# Designing a minibinder against CyaY

How does a small protein grip a surface crowded with carboxylates? This site on the iron-sulfur cluster assembly protein CyaY, from Moritella, offers an acidic helix, a neighbouring strand and little hydrophobic surface. A binder must compensate for the water it displaces from those charged groups.

Target sequence: MTDSEFHQQVDELLISFEEIIDDSDVELDYENSNSILTLYCRDGSQIILNKQTPLHQIWVATKTNGHHFELIHDVWVDNRTQQVLSAVLTDAVKNQGGENVSF

Starting binder, 87 residues: SRAEIEARIKGHLDEMIKLKAQLIAVVGAGKASPKGKPNPAQKAEVKAIKKEFLENAREIYKLTADPAVMQAVQQLLDQFRAILKSQ

Computed backbone of the complex, before any changes:
């Protein structure tokens, strides 16, 4: 995977997350600035997603954990825990604010 | 075909440029109000423009990973988001 293909994949994915939030009934504030997607959770904590281009990874910081996701067979998977990005994000939003958003 | 894909990409880029201009106009109109803050109707219009802008960006990502196109899309996204933050 080239760096350009990595950016294409991740930027499309982050936009899809923004659209899911925007189309939902939940009031989950977020900001995407300088390719960093920040979710502002109801408990006052944040979830931060950013690109690590040299590693072709998405790094996600939740209130309790840091995750390093790699693209494995079209699925973003944490290289340590084998957790799937969409599930981690769904669970983190639920845990940090009681909001149900299916990513 | 390649020519059809290139035409679709150009169409989406042209639409993104148009939507950015529409956003500038909507944000500018809101700042002319006595409070300088967007009202509910303006907020809905901004949300609709943003939705359409992001959809066009996603359509381009489905069609190509060409670095020059990706750079053009990123520049438009950065400009669009900067306008959103200015309100």
């Amino acid at each position: 995977m080239t760096d350009s293909e990595f950016h294409q994949q991740v930027d499309e994915l982050l936009i899809s997350f923004e659209e899911i939030i925007d189309d939902s009934d939940v009031e989950l504030d977020y900001e995407n600035s300088n390719s960093i997607l920040t979710l502002y959770c109801r408990d006052g904590s944040q979830i931060i997603l950013n690109k690590q281009t040299p590693l072709h990874q998405i790094w996600v910081a939740t209130k309790t954990n840091g995750h390093h996701f790699e693209l494995i067979h079209d699925v973003w998977v944490d290289n340590r825990t084998q957790q799937v990005l969409s599930a981690v994000l769904t669970d983190a939003v639920k845990n940090q604010g009681g909001e149900n958003v299916s990513f | 075909s390649r020519a059809e894909i290139e035409a679709r990409i150009k169409g989406h880029l042209d639409e993104m440029i148009k939507l950015k201009a529409q956003l500038i106009a909507v944000v500018g109109a809101g700042k002319a109000s006595p409070k300088g803050k967007p009202n509910p109707a303006q907020k809905a219009e901004v949300k609709a423009i943003k939705k359409e802008f992001l959809e066009n960006a996603r359509e381009i990502y489905k069609l190509t990973a060409d670095p020059a196109v990706m750079q053009a899309v990123q520049q438009l996204l950065d400009q669009f988001r900067a306008i959103l933050k200015s309100q």

All structures and binding outcomes here are computed predictions, and none is an experimental measurement.

The binder meets the target through helix 2, helix 3 and the loop between them. Each candidate changes binder residues in the current lead, meaning the best design so far. Target residues are identified as such.

## 1. K51→N

Q: K51, on helix 2, forms a salt bridge with target D23. If only improvements are worth keeping, does K51→N qualify?

A: It doesn't; predicted binding goes down. No reliable bound arrangement emerges. Asparagine is shorter and neutral, so it probably cannot replace lysine's attraction to the aspartate.

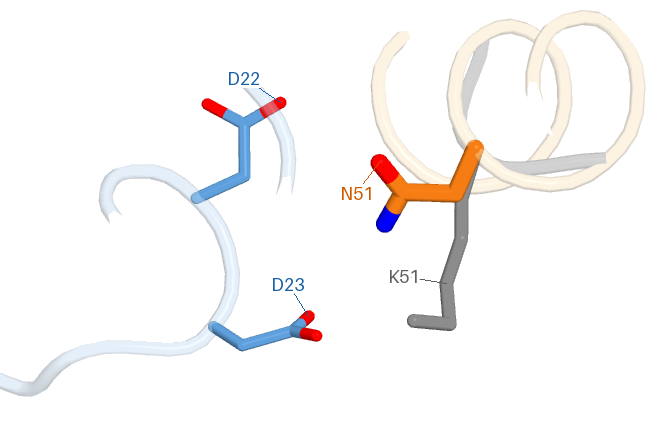
K51→N on the earlier pose near target D22 and D23, with the old side chain gray, the new one orange and target residues blue. Throughout, dashed lines are the polar contacts of just the one model drawn; the text goes by what most predictions agree on, which may be fewer bonds.

## 2. K47→V + R58→Y

Q: On helix 2, K47 hydrogen-bonds to the backbone of target D22, while R58 forms salt bridges with target E12 and E19 and rests against I15 and S16. Does K47→V + R58→Y send binding up, down or leave it flat?

A: Sharply down, in the prediction, with no dependable placement. Removing two positive charges opposite an acidic helix is the likely cause, though their shares cannot be separated.

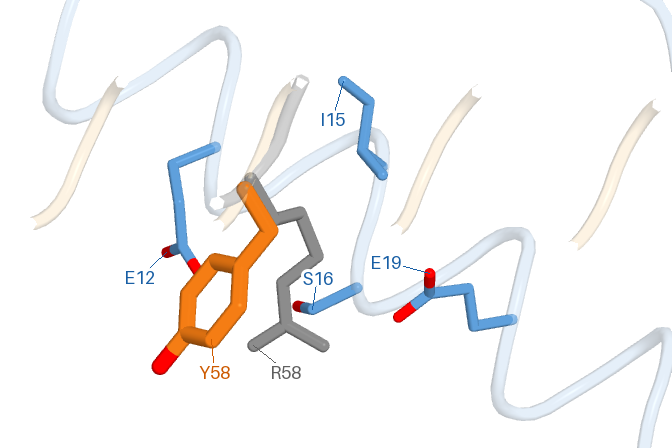
R58→Y on the earlier pose, with target E12, I15, S16 and E19.

## 3. K51→M + Y61→K + Q74→A

Q: K51 pairs with target D23. Y61, on helix 2, lies across target Q8, D11, E12 and I15, and Q74, on helix 3, grazes target D11 and S35. How does K51→M + Y61→K + Q74→A compare with the current lead?

A: It is predicted to fall far short, and its position is uncertain. The new lysine may be poor compensation for losing both a salt bridge and a broad aromatic surface.

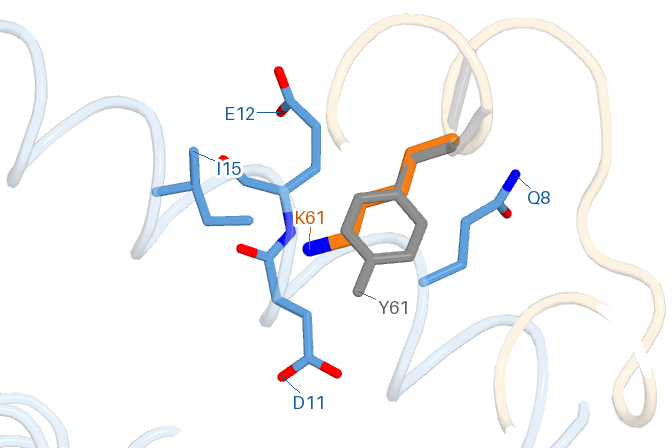
Y61→K on the earlier pose, with target Q8, D11, E12 and I15.

## 4. E15→K + M70→Q

Q: Binder E15, on helix 1, has no lasting target contact, and M70, on helix 3, leans on target Q8. Does E15→K + M70→Q count as an improvement?

A: It does; predicted binding rises greatly, and both changes enter the current lead. Q70 hydrogen-bonds to the backbone of target S4, and K62 now touches target E12. A65 trades its backbone hydrogen bond to target S4 for packing, while Y61 stops packing against target Q8. The new bond and a more positive overall charge may both help, but neither change is tested alone.

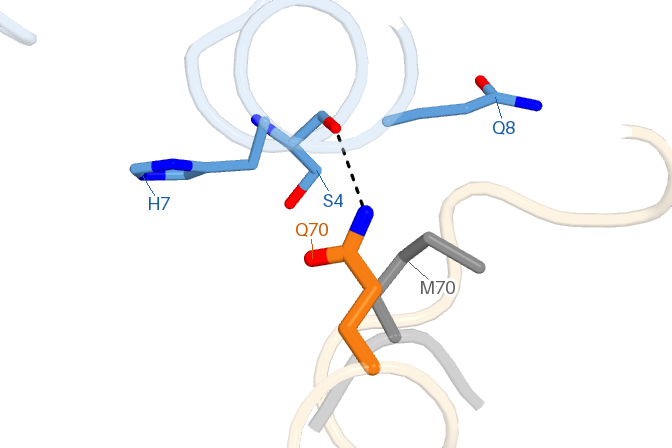
M70→Q with target S4, H7 and Q8.

## 5. A57→I

Q: A57, on helix 2, only brushes target I15. Up, down or flat: what does A57→I do to binding?

A: Far down, as modelled, and no convincing complex forms. Alanine probably occupies a tight space where a branched side chain would crowd the interface.

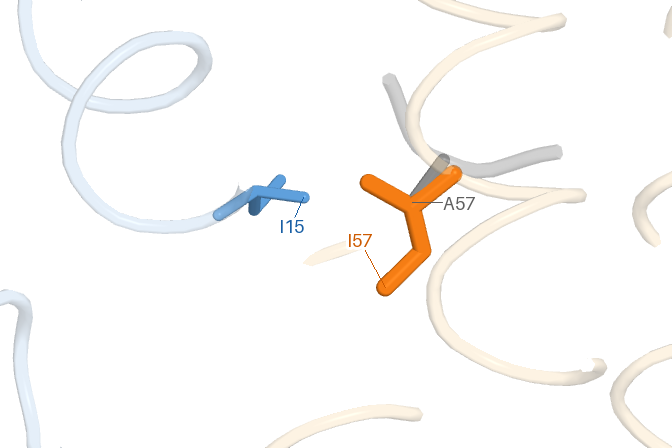
A57→I beside target I15.

## 6. Y61→H + P67→G + Q70→M

Q: Y61 covers target D11, E12 and I15. On helix 3, P67 grazes target S4 and Q70 bonds to that serine's backbone. How does Y61→H + P67→G + Q70→M fare against the current lead?

A: It is expected to do much worse, with no trustworthy pose. A smaller ring, a more flexible backbone and the loss of glutamine's hydrogen bond could each contribute.

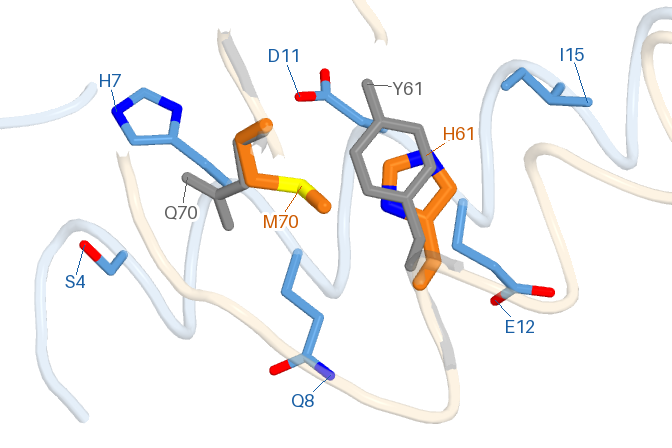
Y61→H and Q70→M on the earlier pose, with target S4, H7, Q8, D11, E12 and I15.

## 7. L54→K + E55→S + R81→Q

Q: On helix 2, L54 contacts target I15 and E19, and the backbone of E55 bonds to target E19. R81, on helix 3, pairs with target E18 and touches N32. Is L54→K + E55→S + R81→Q worth keeping?

A: No; predicted binding is about flat, so the current lead stays. K54 forms salt bridges with target E18 and D22 and a hydrogen bond with Y30. S55 hardly reaches target E19, Q81 rests on target E31, and D78 bonds to the backbone of target N34. The new polar contacts may offset those lost.

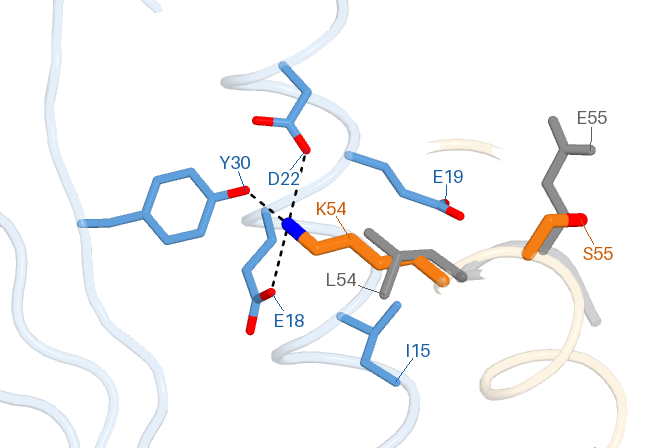
L54→K and E55→S with target I15, E18, E19, D22 and Y30.

## 8. R58→T

Q: R58 bridges target E12 and E19 while lying along I15 and S16. Is binding up, down or flat with R58→T?

A: Predicted binding is steeply down, and the binder cannot be placed reliably. This lone change shows that R58 matters, presumably because threonine has neither the reach nor the charge to engage both glutamates.

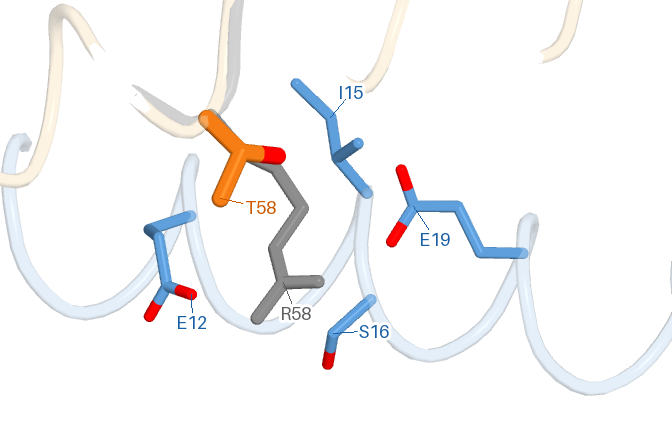
R58→T on the earlier pose, with target E12, I15, S16 and E19.

## 9. E55→A

Q: E55 hydrogen-bonds through its backbone to target E19. How does E55→A compare with the current lead?

A: It is predicted to outperform the current lead and replaces it. A55 only skims target E19, and K85 loses packing against target E31, so added contacts do not explain the gain. Relief of repulsion between carboxylates is plausible. Serine also removes that charge in candidate 7, where the accompanying changes may mask a benefit.

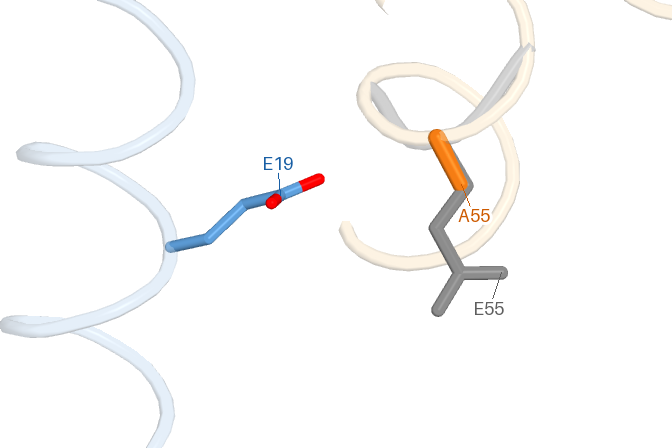
E55→A beside target E19.

## 10. R58→Y + A65→S + R81→T

Q: R58 pairs with target E12 and E19, and R81 with target E18. A65, in the loop, nestles against target S4, E5 and Q8. Does R58→Y + A65→S + R81→T qualify as an improvement?

A: It doesn't; computed binding drops heavily, leaving the pose unresolved. Losing R58 may be enough, given candidate 8, but the other changes could add to the cost.

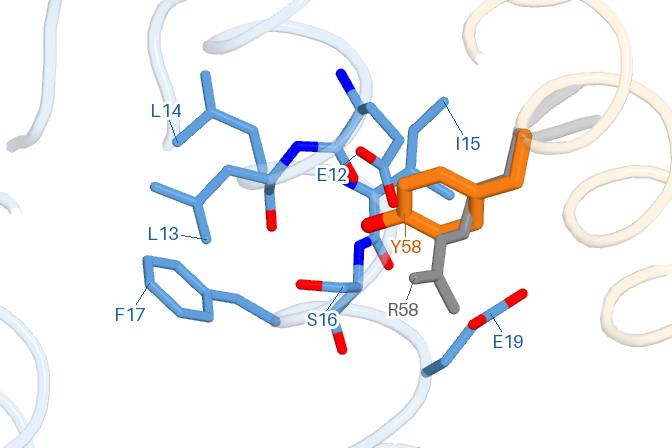
R58→Y on the earlier pose, with target E12, L13, L14, I15, S16, F17 and E19.

## 11. H12→Y + I17→K + D78→S

Q: Binder H12 and I17, on helix 1, make no persistent target contact, and D78, on helix 3, grazes target N34. Up, down or flat for H12→Y + I17→K + D78→S?

A: Up, by prediction, and all three changes carry forward. None of the new residues holds onto the target, although Q74 gains a hydrogen bond to target D11. The effect seems indirect, perhaps through a more positive net charge, and no single change can be credited.

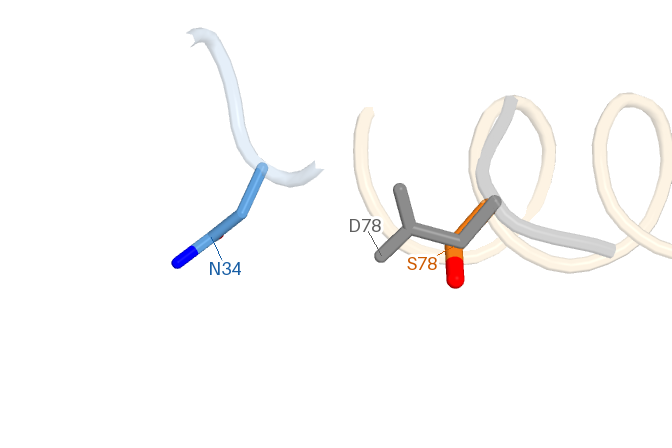
D78→S near target N34.

## 12. K50→A + A65→Y + Q70→H

Q: K50, on helix 2, pairs with target D22 and hydrogen-bonds to target Y30. A65 sits against target S4, E5 and Q8, and Q70 bonds to the backbone of target S4. How does K50→A + A65→Y + Q70→H measure up?

A: It is predicted to trail the current lead badly. A50 loses contact, Y65 lies against target E5, Q8 and Q9, and H70 touches target Q8 and bonds to D11. K47 and Y61 gain packing, while K62 loses it. The new contacts apparently cannot replace the polar links at both ends of the site.

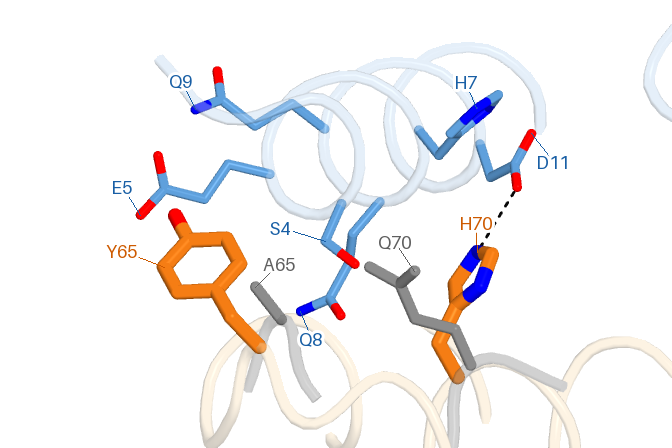
A65→Y and Q70→H with target S4, E5, H7, Q8, Q9 and D11.

## 13. K51→N + K62→A

Q: K51 forms a salt bridge with target D23, and K62, also on helix 2, lies against target E12. Does K51→N + K62→A earn a place?

A: No; predicted binding falls a long way. Neither new residue keeps a stable contact, and the binder docks differently. The two lysines may help align it along the acidic helix.

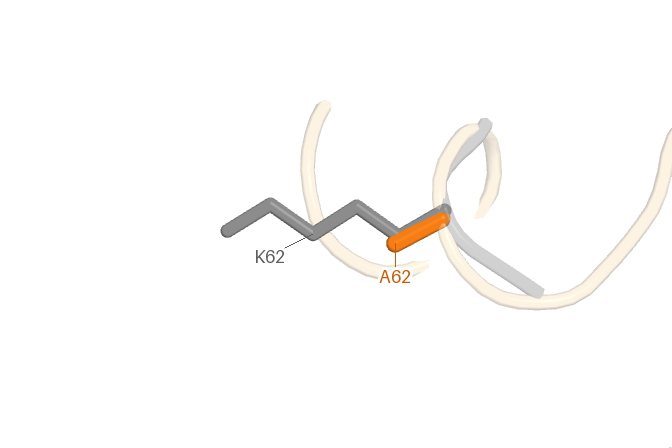
K62→A, with the old binder laid onto the new pose.

## 14. K50→Y

Q: K50 links target D22 and Y30. Is binding up, down or flat after K50→Y?

A: Strongly down, as computed. Y50 hydrogen-bonds to target E18 instead, and L54 gains packing against the same glutamate. A neutral hydroxyl is probably a poor substitute for an ammonium group that supplies both a salt bridge and a hydrogen bond.

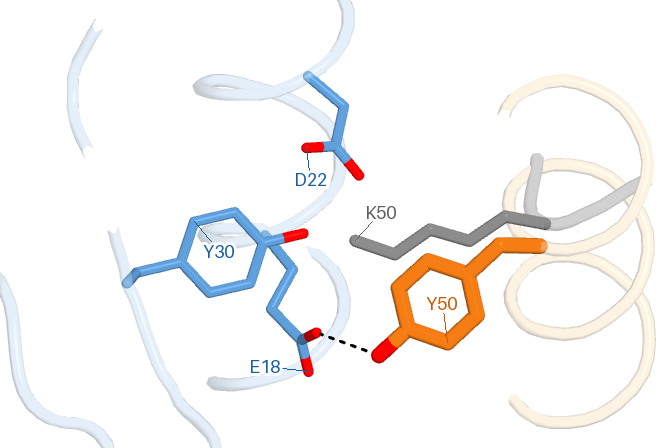
K50→Y with target E18, D22 and Y30.

## 15. T64→L + A65→I

Q: In the loop, the backbone of T64 bonds to target Q8, and A65 fits against target S4, E5 and Q8. How does T64→L + A65→I compare with the current lead?

A: It is expected to underperform by a wide margin. L64 loses contact and I65 touches only target Q8. The backbone of L63 now bonds to that glutamine, and K62 comes away from target E12. Bulkier side chains likely disturb the loop's close fit.

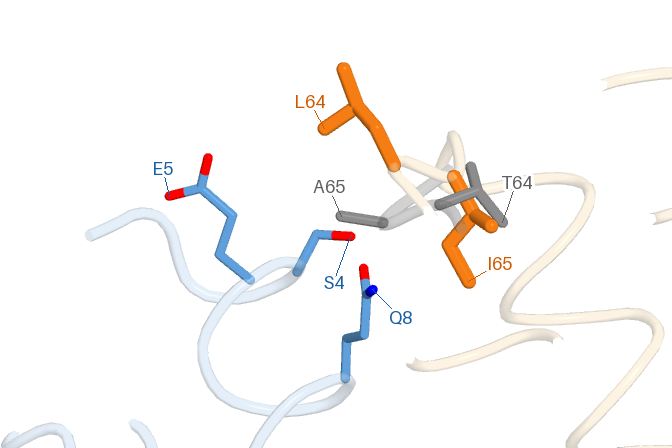
T64→L and A65→I with target S4, E5 and Q8.

## 16. A55→H + R58→H + Y61→H

Q: In the current lead, the backbone of A55 bonds to target E19, R58 bridges target E12 and E19, and Y61 covers target D11, E12 and I15. Does A55→H + R58→H + Y61→H qualify as a gain?

A: It doesn't; predicted binding is much weaker. H55 scarcely meets target E19. H58 keeps the packing and hydrogen-bonds to target E19 but forms no salt bridge, and H61 loses target I15. Histidine, mostly uncharged at neutral pH, probably replaces neither arginine's charge nor tyrosine's breadth.

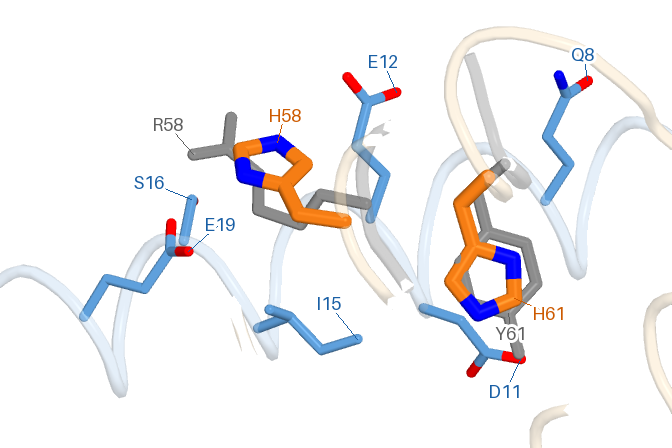
R58→H and Y61→H with target Q8, D11, E12, I15, S16 and E19.

## 17. K85→R

Q: K85, on helix 3, forms a salt bridge with target E31. Up, down or flat for K85→R?

A: Essentially flat in the prediction, so lysine stays. R85 makes the same salt bridge, suggesting that either positive side chain serves here.

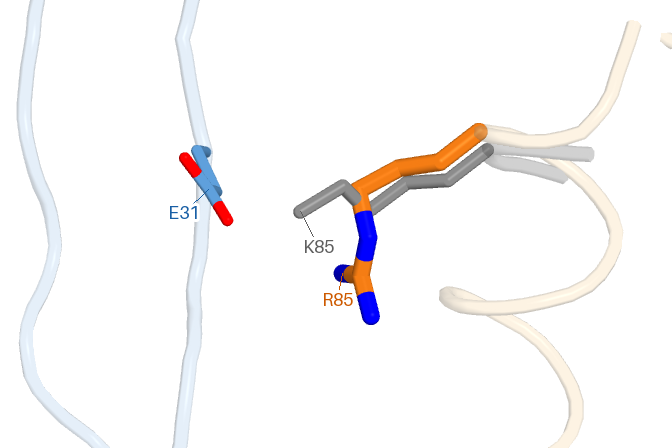
K85→R beside target E31.

## What this target wants

The best design is candidate 11, which carries H12→Y + E15→K + I17→K + E55→A + M70→Q + D78→S. It is predicted to bind far better than the start, with a confidently modelled interface.

Final sequence: SRAEIEARIKGYLDKMKKLKAQLIAVVGAGKASPKGKPNPAQKAEVKAIKKEFLANAREIYKLTADPAVQQAVQQLLSQFRAILKSQ

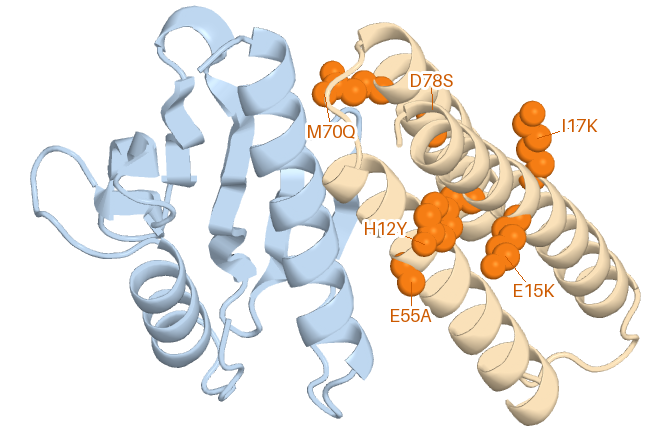
The final complex, with the target pale blue, the binder pale orange and side chains that differ from the start as orange spheres.

The predictions favor long, positive side chains facing the target's acids. Single changes give the clearest support to R58 between target E12 and E19, K50 at target D22 and Y30, and K51 at target D23. Position 85 accepts lysine or arginine, and position 55 does better with alanine than glutamate.

Among these charges, binder L54, Y61 and L77 cover target I15. Grouped changes suggest keeping a broad aromatic ring at 61, a small residue at 65 and a hydrogen-bonding glutamine at 70, while lysine at 54 is tolerated in one combination. Extra positive charge away from the interface may also help, though it is never isolated.

The predictions argue against neutralizing the basic residues of helix 2, placing an acid beside target E19, and adding bulk at position 57 or in the loop at 64 and 65.